The starting design was a 125-residue nanobody, modelled against a BON domain-containing protein from Streptosporangiales. Nothing here was measured: both the structures and the effects on binding were computed predictions.

Target sequence: MDIWDPPHYVAARVQRAIAEDERTNELGIKVDIRGDQLFLRGQVCEEDQRERVAEVAAEAAPGLVVHNEVICVAVGEPGEEELL

Starting nanobody: EVQLVESGGGVVQPGGSLRLSCAASGFTLSSSVMYWYRQAAGIERELIAYILIAGTTGYVDSVKGRFTISRDNSENTMYLQMNSLRAEDTGLYYCARLPRGLYSVNPSPSLAEHWGQGTLVTVSS

This is the structural model for those sequences.
């Protein structure tokens, strides 16, 4: 019986939750836990994917604060040079 | 400047309903994780509900099934519909946001970036 999960077990649980969620299961997301902090790293093509990964992680590790360091790399065409 | 303004509090009898509002300015409400907290006299603020950026909601057990968090992005306003109110729901209700890039389903109050002044709910028998 464990009162506390060790950090590597929590990381595996979060990675499994990401892999099992249909919205995030094909993303190469790395999970790193430092104390009560959880860091997500990787690259995605859309901001919605970036947000979904963080939500899945937060729900899978409710005792941790999730830092979403996943980078959204837009796969876009050159041609939008100006801001609105 | 970022501001949050709570409203809609009042005095109600047990079993009654209230709808609280959290009007946001200085940022787009749907781009932040938003929270409702409440504080009874002499007690630390407690999280009661959250709404994530994609719209997923969650609640603490003591309010689940009675309270509903929602938002109206066109009004830049978040709501808390409170039904079946009990004396233990009495307290000052706050809305809050986390800094961009942080996610938690149970953040400590010190992690929240901005707060309103609160709106008082009194449930008296």
């Amino acid at each position: 019986m464990d009162i506390w999960d060790p950090p590597h077990y929590v990381a595996a649980r979060v990675q499994r939750a990401i892999a099992e969620d249909e919205r995030t299961n094909e993303l190469g997301i790395k999970v790193d836990i430092r104390g009560d902090q959880l860091f997500l790293r990787g690259q995605v093509c859309e901001e919605d994917q970036r947000e979904r990964v963080a939500e899945v992680a937060a729900e899978a590790a409710p005792g941790l604060v999730v830092h979403n360091e996943v980078i959204c790399v837009a796969v876009g065409e050159p041609g939008e040079e100006e801001l609105l | 400047e970022v501001q949050l303004v709570e409203s809609g509090g009042g005095v109600v009898q047990p079993g009654g309903s209230l709808r609280l509002s959290c009007a946001a300015s200085g940022f787009t409400l749907s781009s932040s994780v938003m929270y409702w907290y409440r504080q009874a006299a002499g007690i630390e603020r407690e999280l009661i509900a959250y709404i994530l950026i994609a719209g997923t909601t969650g609640y603490v057990d003591s309010v689940k099934g009675r309270f509903t968090i929602s938002r109206d992005n066109s009004e830049n306003t978040m709501y808390l519909q409170m039904n079946s109110l009990r004396a233990e729901d009495t307290g000052l209700y706050y809305c809050a946001r986390l800094p961009r890039g942080l996610y938690s389903v149970n953040p400590s109050p010190s992690l929240a970036e901005h707060w309103g002044q609160g709106t008082l709910v009194t449930v008296s028998s």

Numbering runs sequentially along each chain, not by an antibody scheme. Two binder loops, CDR2 and CDR3, sat against an acidic target helix and the strand beside it. In CDR2, Leu52, Ile53 and Ala54 gathered around the target's Glu55. In CDR3, Gly101 and Tyr103 made backbone-to-backbone hydrogen bonds with the target's Asn68 and Val66, respectively, while Leu102, Val105 and Leu111 added nonpolar contacts. The binder's Arg100 formed a salt bridge with target Glu47 but also lay near the like-charged target Arg50.

## Step 1: L102F, S108P and L111V

Three replacements were made in CDR3, where Leu102 had rested on the target's His67, Leu111 had met its Val65, and Ser108 had no lasting contact. Predicted binding was reduced, and the starting design remained the running best. The variant could not be placed reliably. Resizing two packing side chains may have spoiled the fit, but no single replacement could be blamed.

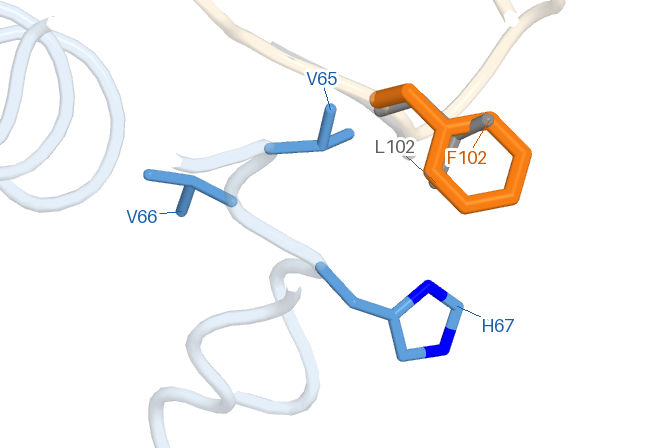
L102F beside target Val65, Val66 and His67, with the old side chain in gray, the new one in orange and target residues in blue. These views use one predicted model apiece and draw its polar contacts as dashes; the text goes by what most predictions agree on, which may be fewer bonds.

## Step 2: S31K

Lysine replaced Ser31, a CDR1 residue without a regular partner on the target. Predicted binding was essentially unchanged, and the replacement was not kept. The lysine found no partner either, which suggested that a positive charge gains little unless it can reach the acidic surface.

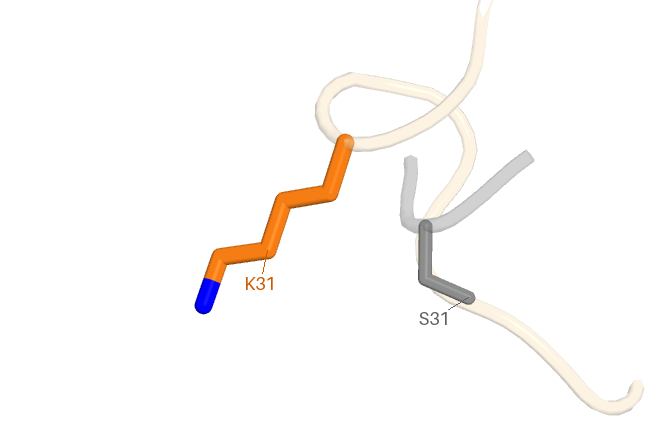
S31K, with no target residue near enough to draw.

## Step 3: Y103F

This replacement removed the hydroxyl of Tyr103, a residue that hydrogen-bonded to the target's Glu51 and lay against its Ala54, Glu55 and Asn68. It was expected to hurt badly. No dependable binding arrangement emerged. Since phenylalanine keeps the ring, the hydroxyl probably mattered, perhaps as a donor to the glutamate.

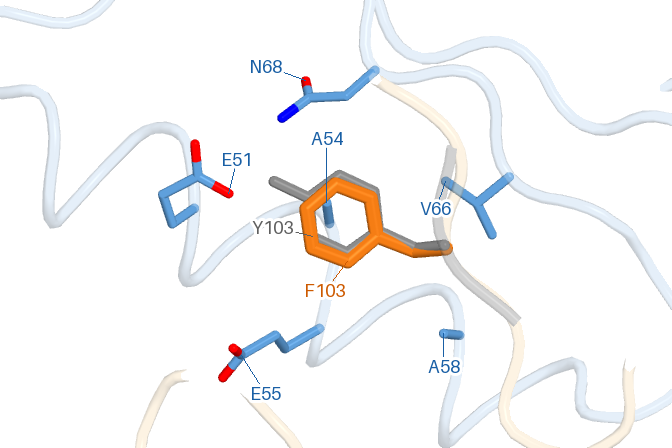
Y103F among target Glu51, Ala54, Glu55 and Asn68.

## Step 4: Y103K

The same tyrosine, spanning the target's helix and strand, became lysine. Predicted binding fell sharply, and the nanobody's position became uncertain. Although lysine complements the nearby glutamates in charge, its flexible chain probably could not stand in for a broad, rigid ring.

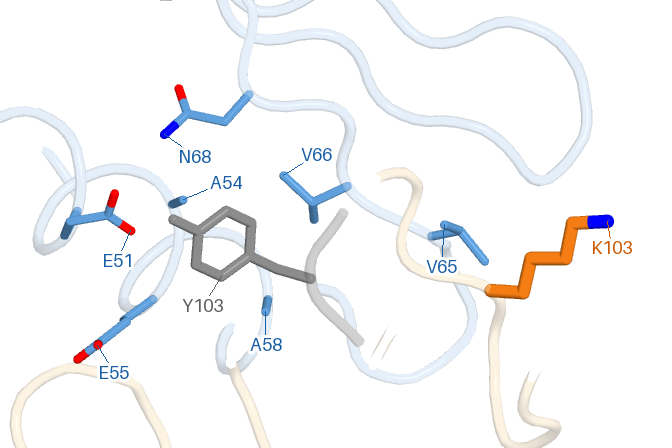
Y103K laid onto the earlier design's pose, near target Glu51, Glu55 and Asn68.

## Step 5: S104D

Aspartate took the place of Ser104, which had only grazed the target's Ala58 and Leu64. Predicted binding was greatly reduced. There was no trustworthy model of the new contacts, but a larger, charged group may have been hard to accommodate beside these nonpolar residues. Light contact does not always mean that a position is free to change.

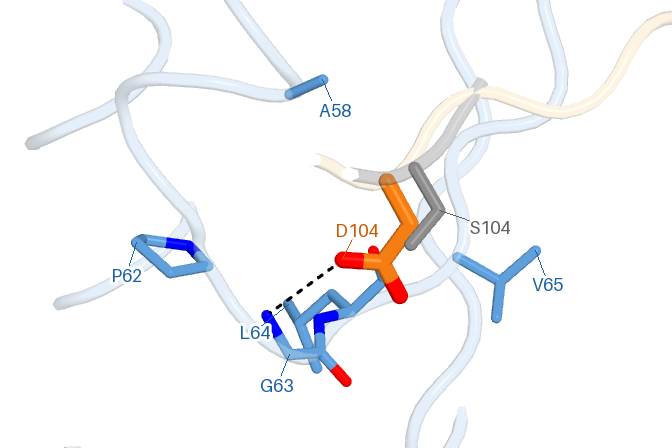
S104D near target Ala58, Pro62, Leu64 and Val65.

## Step 6: I53P, T56S and S108P

This step altered both loops. Ile53 had leaned on the target's Glu51 and made a backbone hydrogen bond to its Glu55, Thr56 had brushed its Glu59, and Ser108 had no stable contact. Together the replacements were expected to help, and all three entered the running best.

Ser56 now hydrogen-bonded to target Glu55, and Leu102 gained packing against target Val65. Pro53, lacking a backbone NH, only skimmed target Glu51 and Glu55, while Pro108 just reached Val65. The new contacts, or loop stiffening by the prolines, may have outweighed what was lost, though the contributions could not be separated.

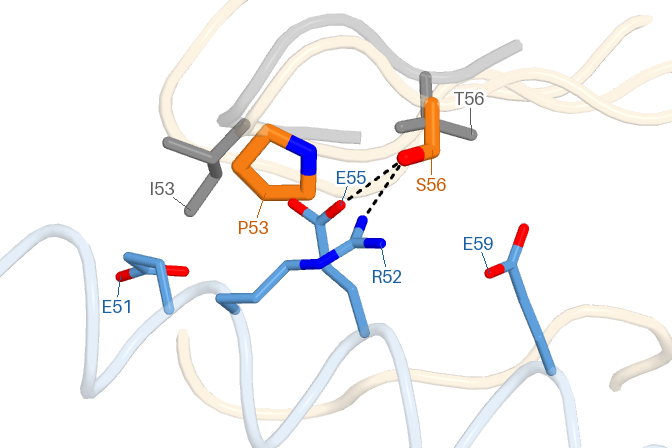
I53P and T56S beside target Glu51, Arg52, Glu55 and Glu59.

## Step 7: L52I

Leu52, now lying against the target's Glu55 and Glu59, was exchanged for its isomer isoleucine. Predicted binding dropped steeply, with no convincing placement of the nanobody. Isoleucine branches closer to the backbone, so it may have crowded the loop or put too little bulk against the helix.

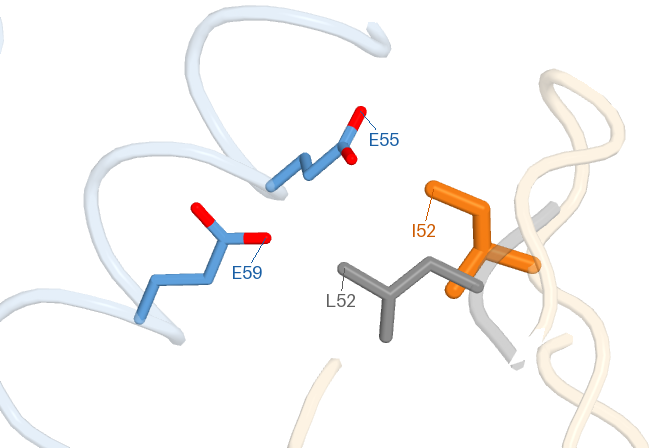
L52I next to target Glu55 and Glu59.

## Step 8: S56N, Y103L and N106Y

Before these replacements, Ser56 and Tyr103 hydrogen-bonded to the target's Glu55 and Glu51, respectively, and Asn106 lightly touched its Pro62. The combination was expected to hurt severely, and its contacts could not be established. Losing the tyrosine was a plausible cause, given steps 3 and 4, but the other replacements could have contributed.

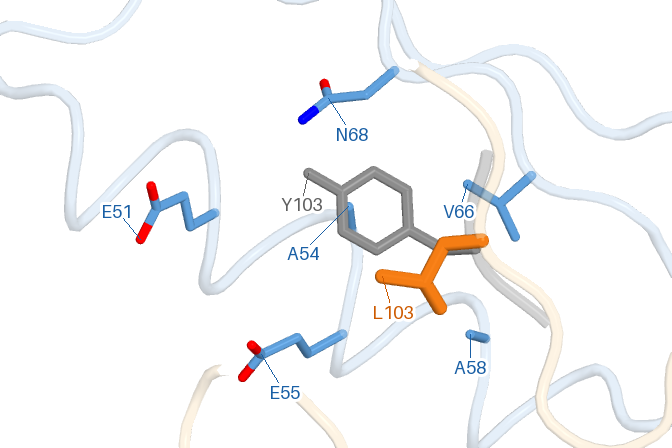
Y103L among target Glu51, Ala54, Glu55 and Asn68.

## Step 9: L102S

Serine replaced Leu102, which covered Val65 and His67 on the target strand. Predicted binding was reduced. The modelled complex was unreliable, but a small polar side chain would probably have left that patch poorly covered.

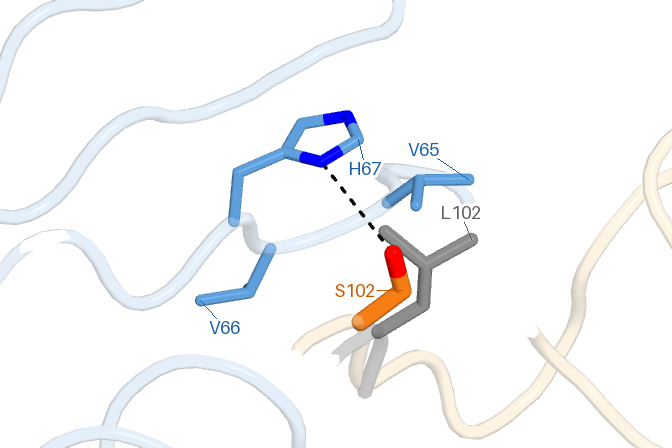
L102S beside target Val65, Val66 and His67.

## Step 10: L102H

Histidine was tried in place of the same leucine, over the target's Val65 and His67. This too was expected to hurt, and it gave no well-defined complex. Bulk alone seemed insufficient, as the flat, polar ring differs from leucine in both shape and chemistry.

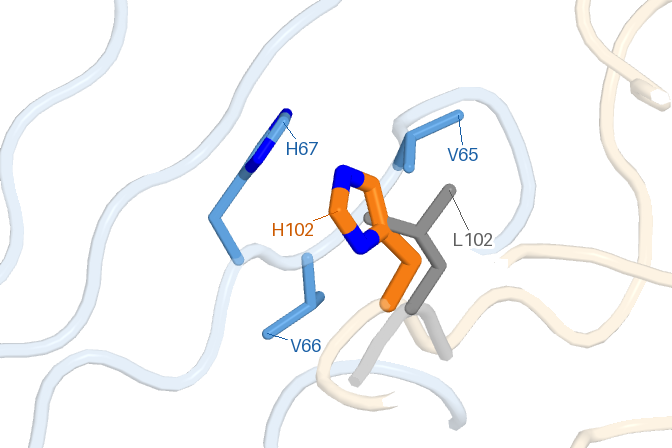
L102H beside target Val65, Val66 and His67.

## Step 11: S56K

Ser56, a hydrogen-bond partner of the target's Glu55, became lysine. Predicted binding stayed about level, and serine was retained. The lysine lay along target Glu59 and formed a salt bridge with it, apparently trading one polar interaction for another of similar worth.

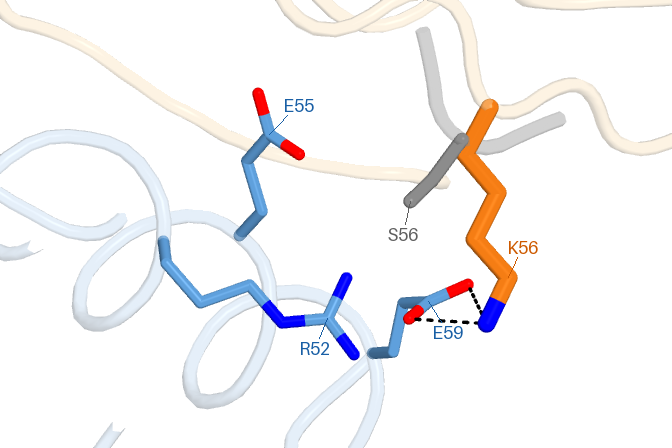
S56K near target Arg52, Glu55 and Glu59.

## Step 12: L102G

Glycine removed the Leu102 side chain that rested on the target's Val65 and His67. The loss in predicted binding was large, and the binding geometry was left unresolved. Besides giving up the packing, glycine may have loosened the backbone between binder Gly101 and Tyr103, both of which bonded to the target strand.

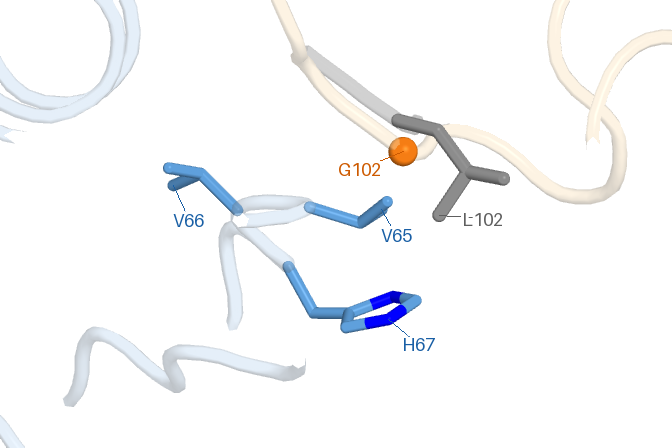
L102G beside target Val65, Val66 and His67.

## Step 13: Y50F, Y103F and N106F

Three binder residues became phenylalanine. Tyr50 had hydrogen-bonded to the target's Glu59 and Tyr103 to its Glu51, while Asn106 had grazed its Pro62. Predicted binding was much reduced, and no clear docking arrangement was found. Both lost hydroxyls may have mattered, although Y103F alone had already caused a large predicted loss.

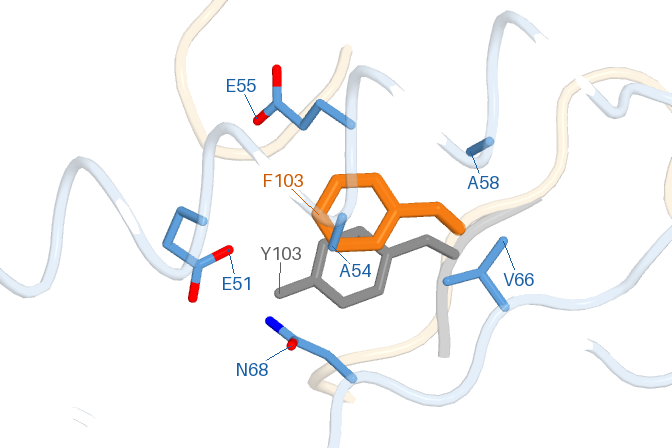
Y103F laid onto the earlier design's pose, near target Glu51, Glu55 and Asn68.

## Step 14: V105W

Val105, nestled against the target's Ala58, Glu59 and Pro62, was enlarged to tryptophan. This was expected to hurt greatly. The variant could not be positioned with confidence, possibly because the double ring was too big for a site that suited valine.

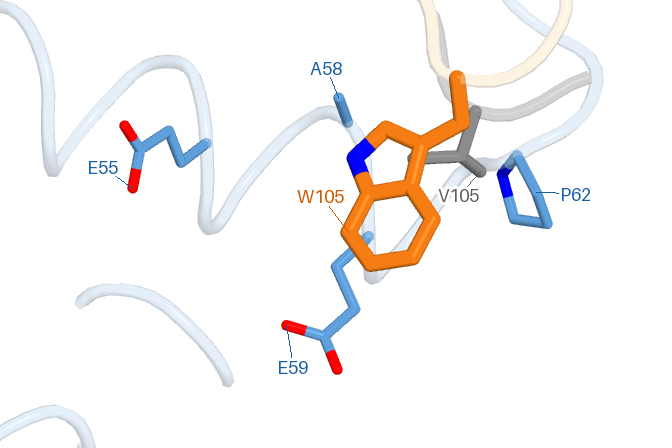
V105W near target Glu55, Ala58, Glu59 and Pro62.

## Step 15: L52F

Phenylalanine replaced Leu52, which lay against the target's Glu55 and Glu59. Predicted binding was greatly improved, and this variant became the running best. Phe52 kept both contacts and also reached target Ala58, while the binder's Pro53 and Tyr103 gained packing against target Glu51.

The ring probably spread across the alanine and the hydrocarbon parts of the glutamates, since even charged residues offer nonpolar surface. Like leucine, and unlike the isoleucine of step 7, phenylalanine is unbranched at its first side-chain carbon.

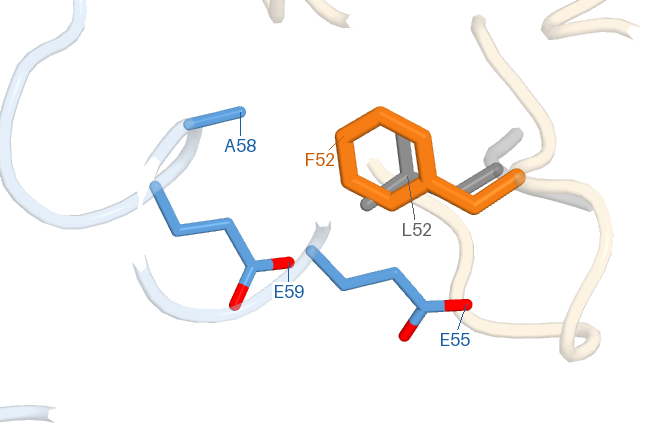
L52F beside target Glu55, Ala58 and Glu59.

## Step 16: Y103L

Leucine, this time on its own, replaced Tyr103, which hydrogen-bonded to the target's Glu51 and pressed against its Glu51, Ala54 and Asn68. Predicted binding fell heavily.

Leu103 kept the backbone bond to target Val66 and touched Ala54 and Glu55, but lost the contacts with Glu51 and Asn68. The binder's Phe52 also lost its packing on target Ala58. Backbone pairing and nonpolar bulk apparently could not make up for tyrosine's reach and polar tip.

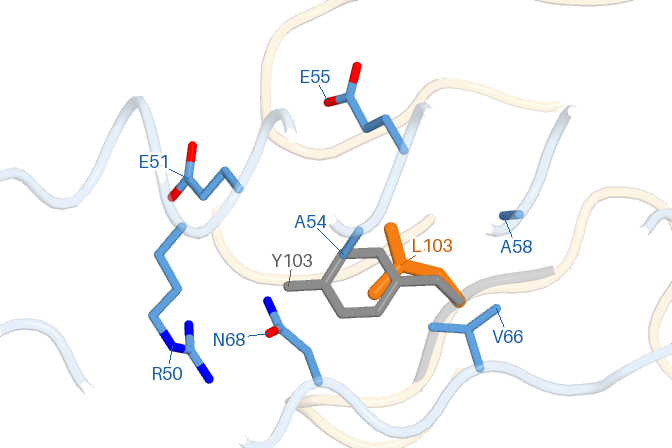
Y103L among target Glu51, Ala54, Glu55, Val66 and Asn68.

## Step 17: Y50K, S56N and S104G

Of the three residues replaced, Ser56 hydrogen-bonded to the target's Glu55, Tyr50 by now only brushed its Glu59, and Ser104 lightly met its Ala58 and Leu64. The set was expected to hurt substantially, and it yielded no credible complex. A lost ring, a disturbed hydrogen bond or a looser CDR3 could each have played a part.

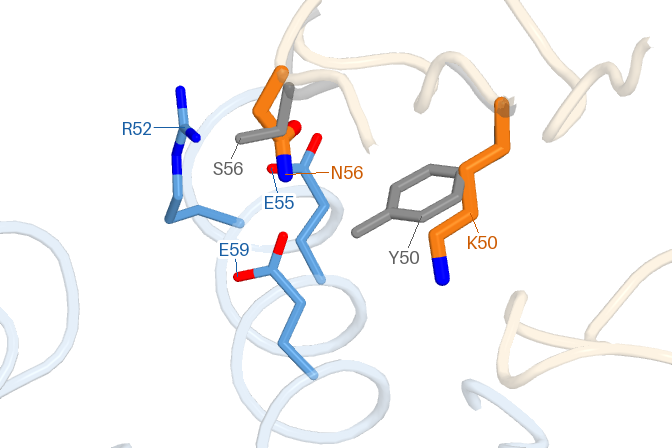
S56N and Y50K laid onto the earlier design's pose, near target Arg52, Glu55 and Glu59.

## Step 18: V33S

Serine replaced Val33, a CDR1 residue that had no persistent contact with the target. Predicted binding improved, and the replacement was kept.

Ser33 made no lasting contact either, but the interface shifted. Tyr50 regained its hydrogen bond to target Glu59, Ser56 added a backbone hydrogen bond to target Glu55, and Tyr103 moved its packing from target Glu51 to Glu55. The smaller side chain may have let the loops settle differently, though the contacts did not show how.

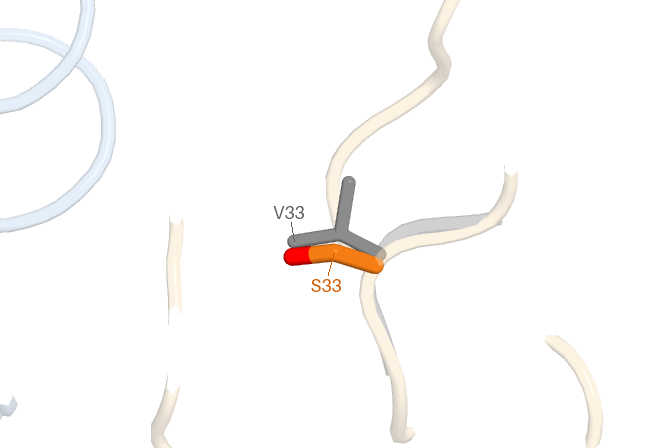
V33S, with no target residue near enough to draw.

## The resulting design and the target's preferences

The best design overall came from step 18 and carried V33S, L52F, I53P, T56S and S108P. Its predicted binding was greatly improved over the start, and its interface was modelled with confidence.

Final nanobody: EVQLVESGGGVVQPGGSLRLSCAASGFTLSSSSMYWYRQAAGIERELIAYIFPAGSTGYVDSVKGRFTISRDNSENTMYLQMNSLRAEDTGLYYCARLPRGLYSVNPPPSLAEHWGQGTLVTVSS

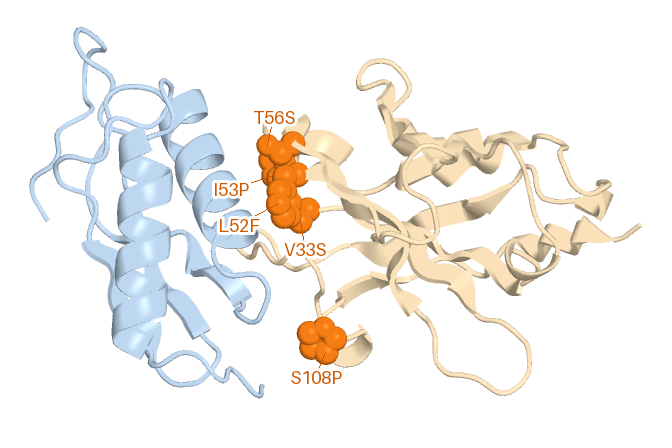
The whole final complex, with the target in pale blue, the binder in pale orange and the side chains that differ from the start as orange spheres.

Along the target strand, the predictions favored backbone pairing from binder Gly101 and Tyr103 to target Asn68 and Val66, with leucines at binder positions 102 and 111 covering target Val65 and Leu102 also covering His67. Tyrosine was preferred at 103 over phenylalanine, lysine and leucine. Its hydrogen bond to target Glu51 was not among the final contacts, however, so that bond may not be the whole explanation.

Along the helix, they favored an aromatic ring at binder position 52 over target Glu55 and Ala58, and a compact valine at 105. Around this packing, binder Tyr50 hydrogen-bonded to target Glu59, while Ser56 and the Ala54 backbone bonded to target Glu55, with Ser56 also reaching target Arg52. A small serine at binder position 33 appeared to help indirectly.

The predictions argued against isoleucine at binder position 52, glycine or polar residues at 102, aspartate at 104 and tryptophan at 105. No added lysine improved predicted binding despite the target's acidity: the models favored well-fitted packing and neutral hydrogen-bond donors over extra positive charge.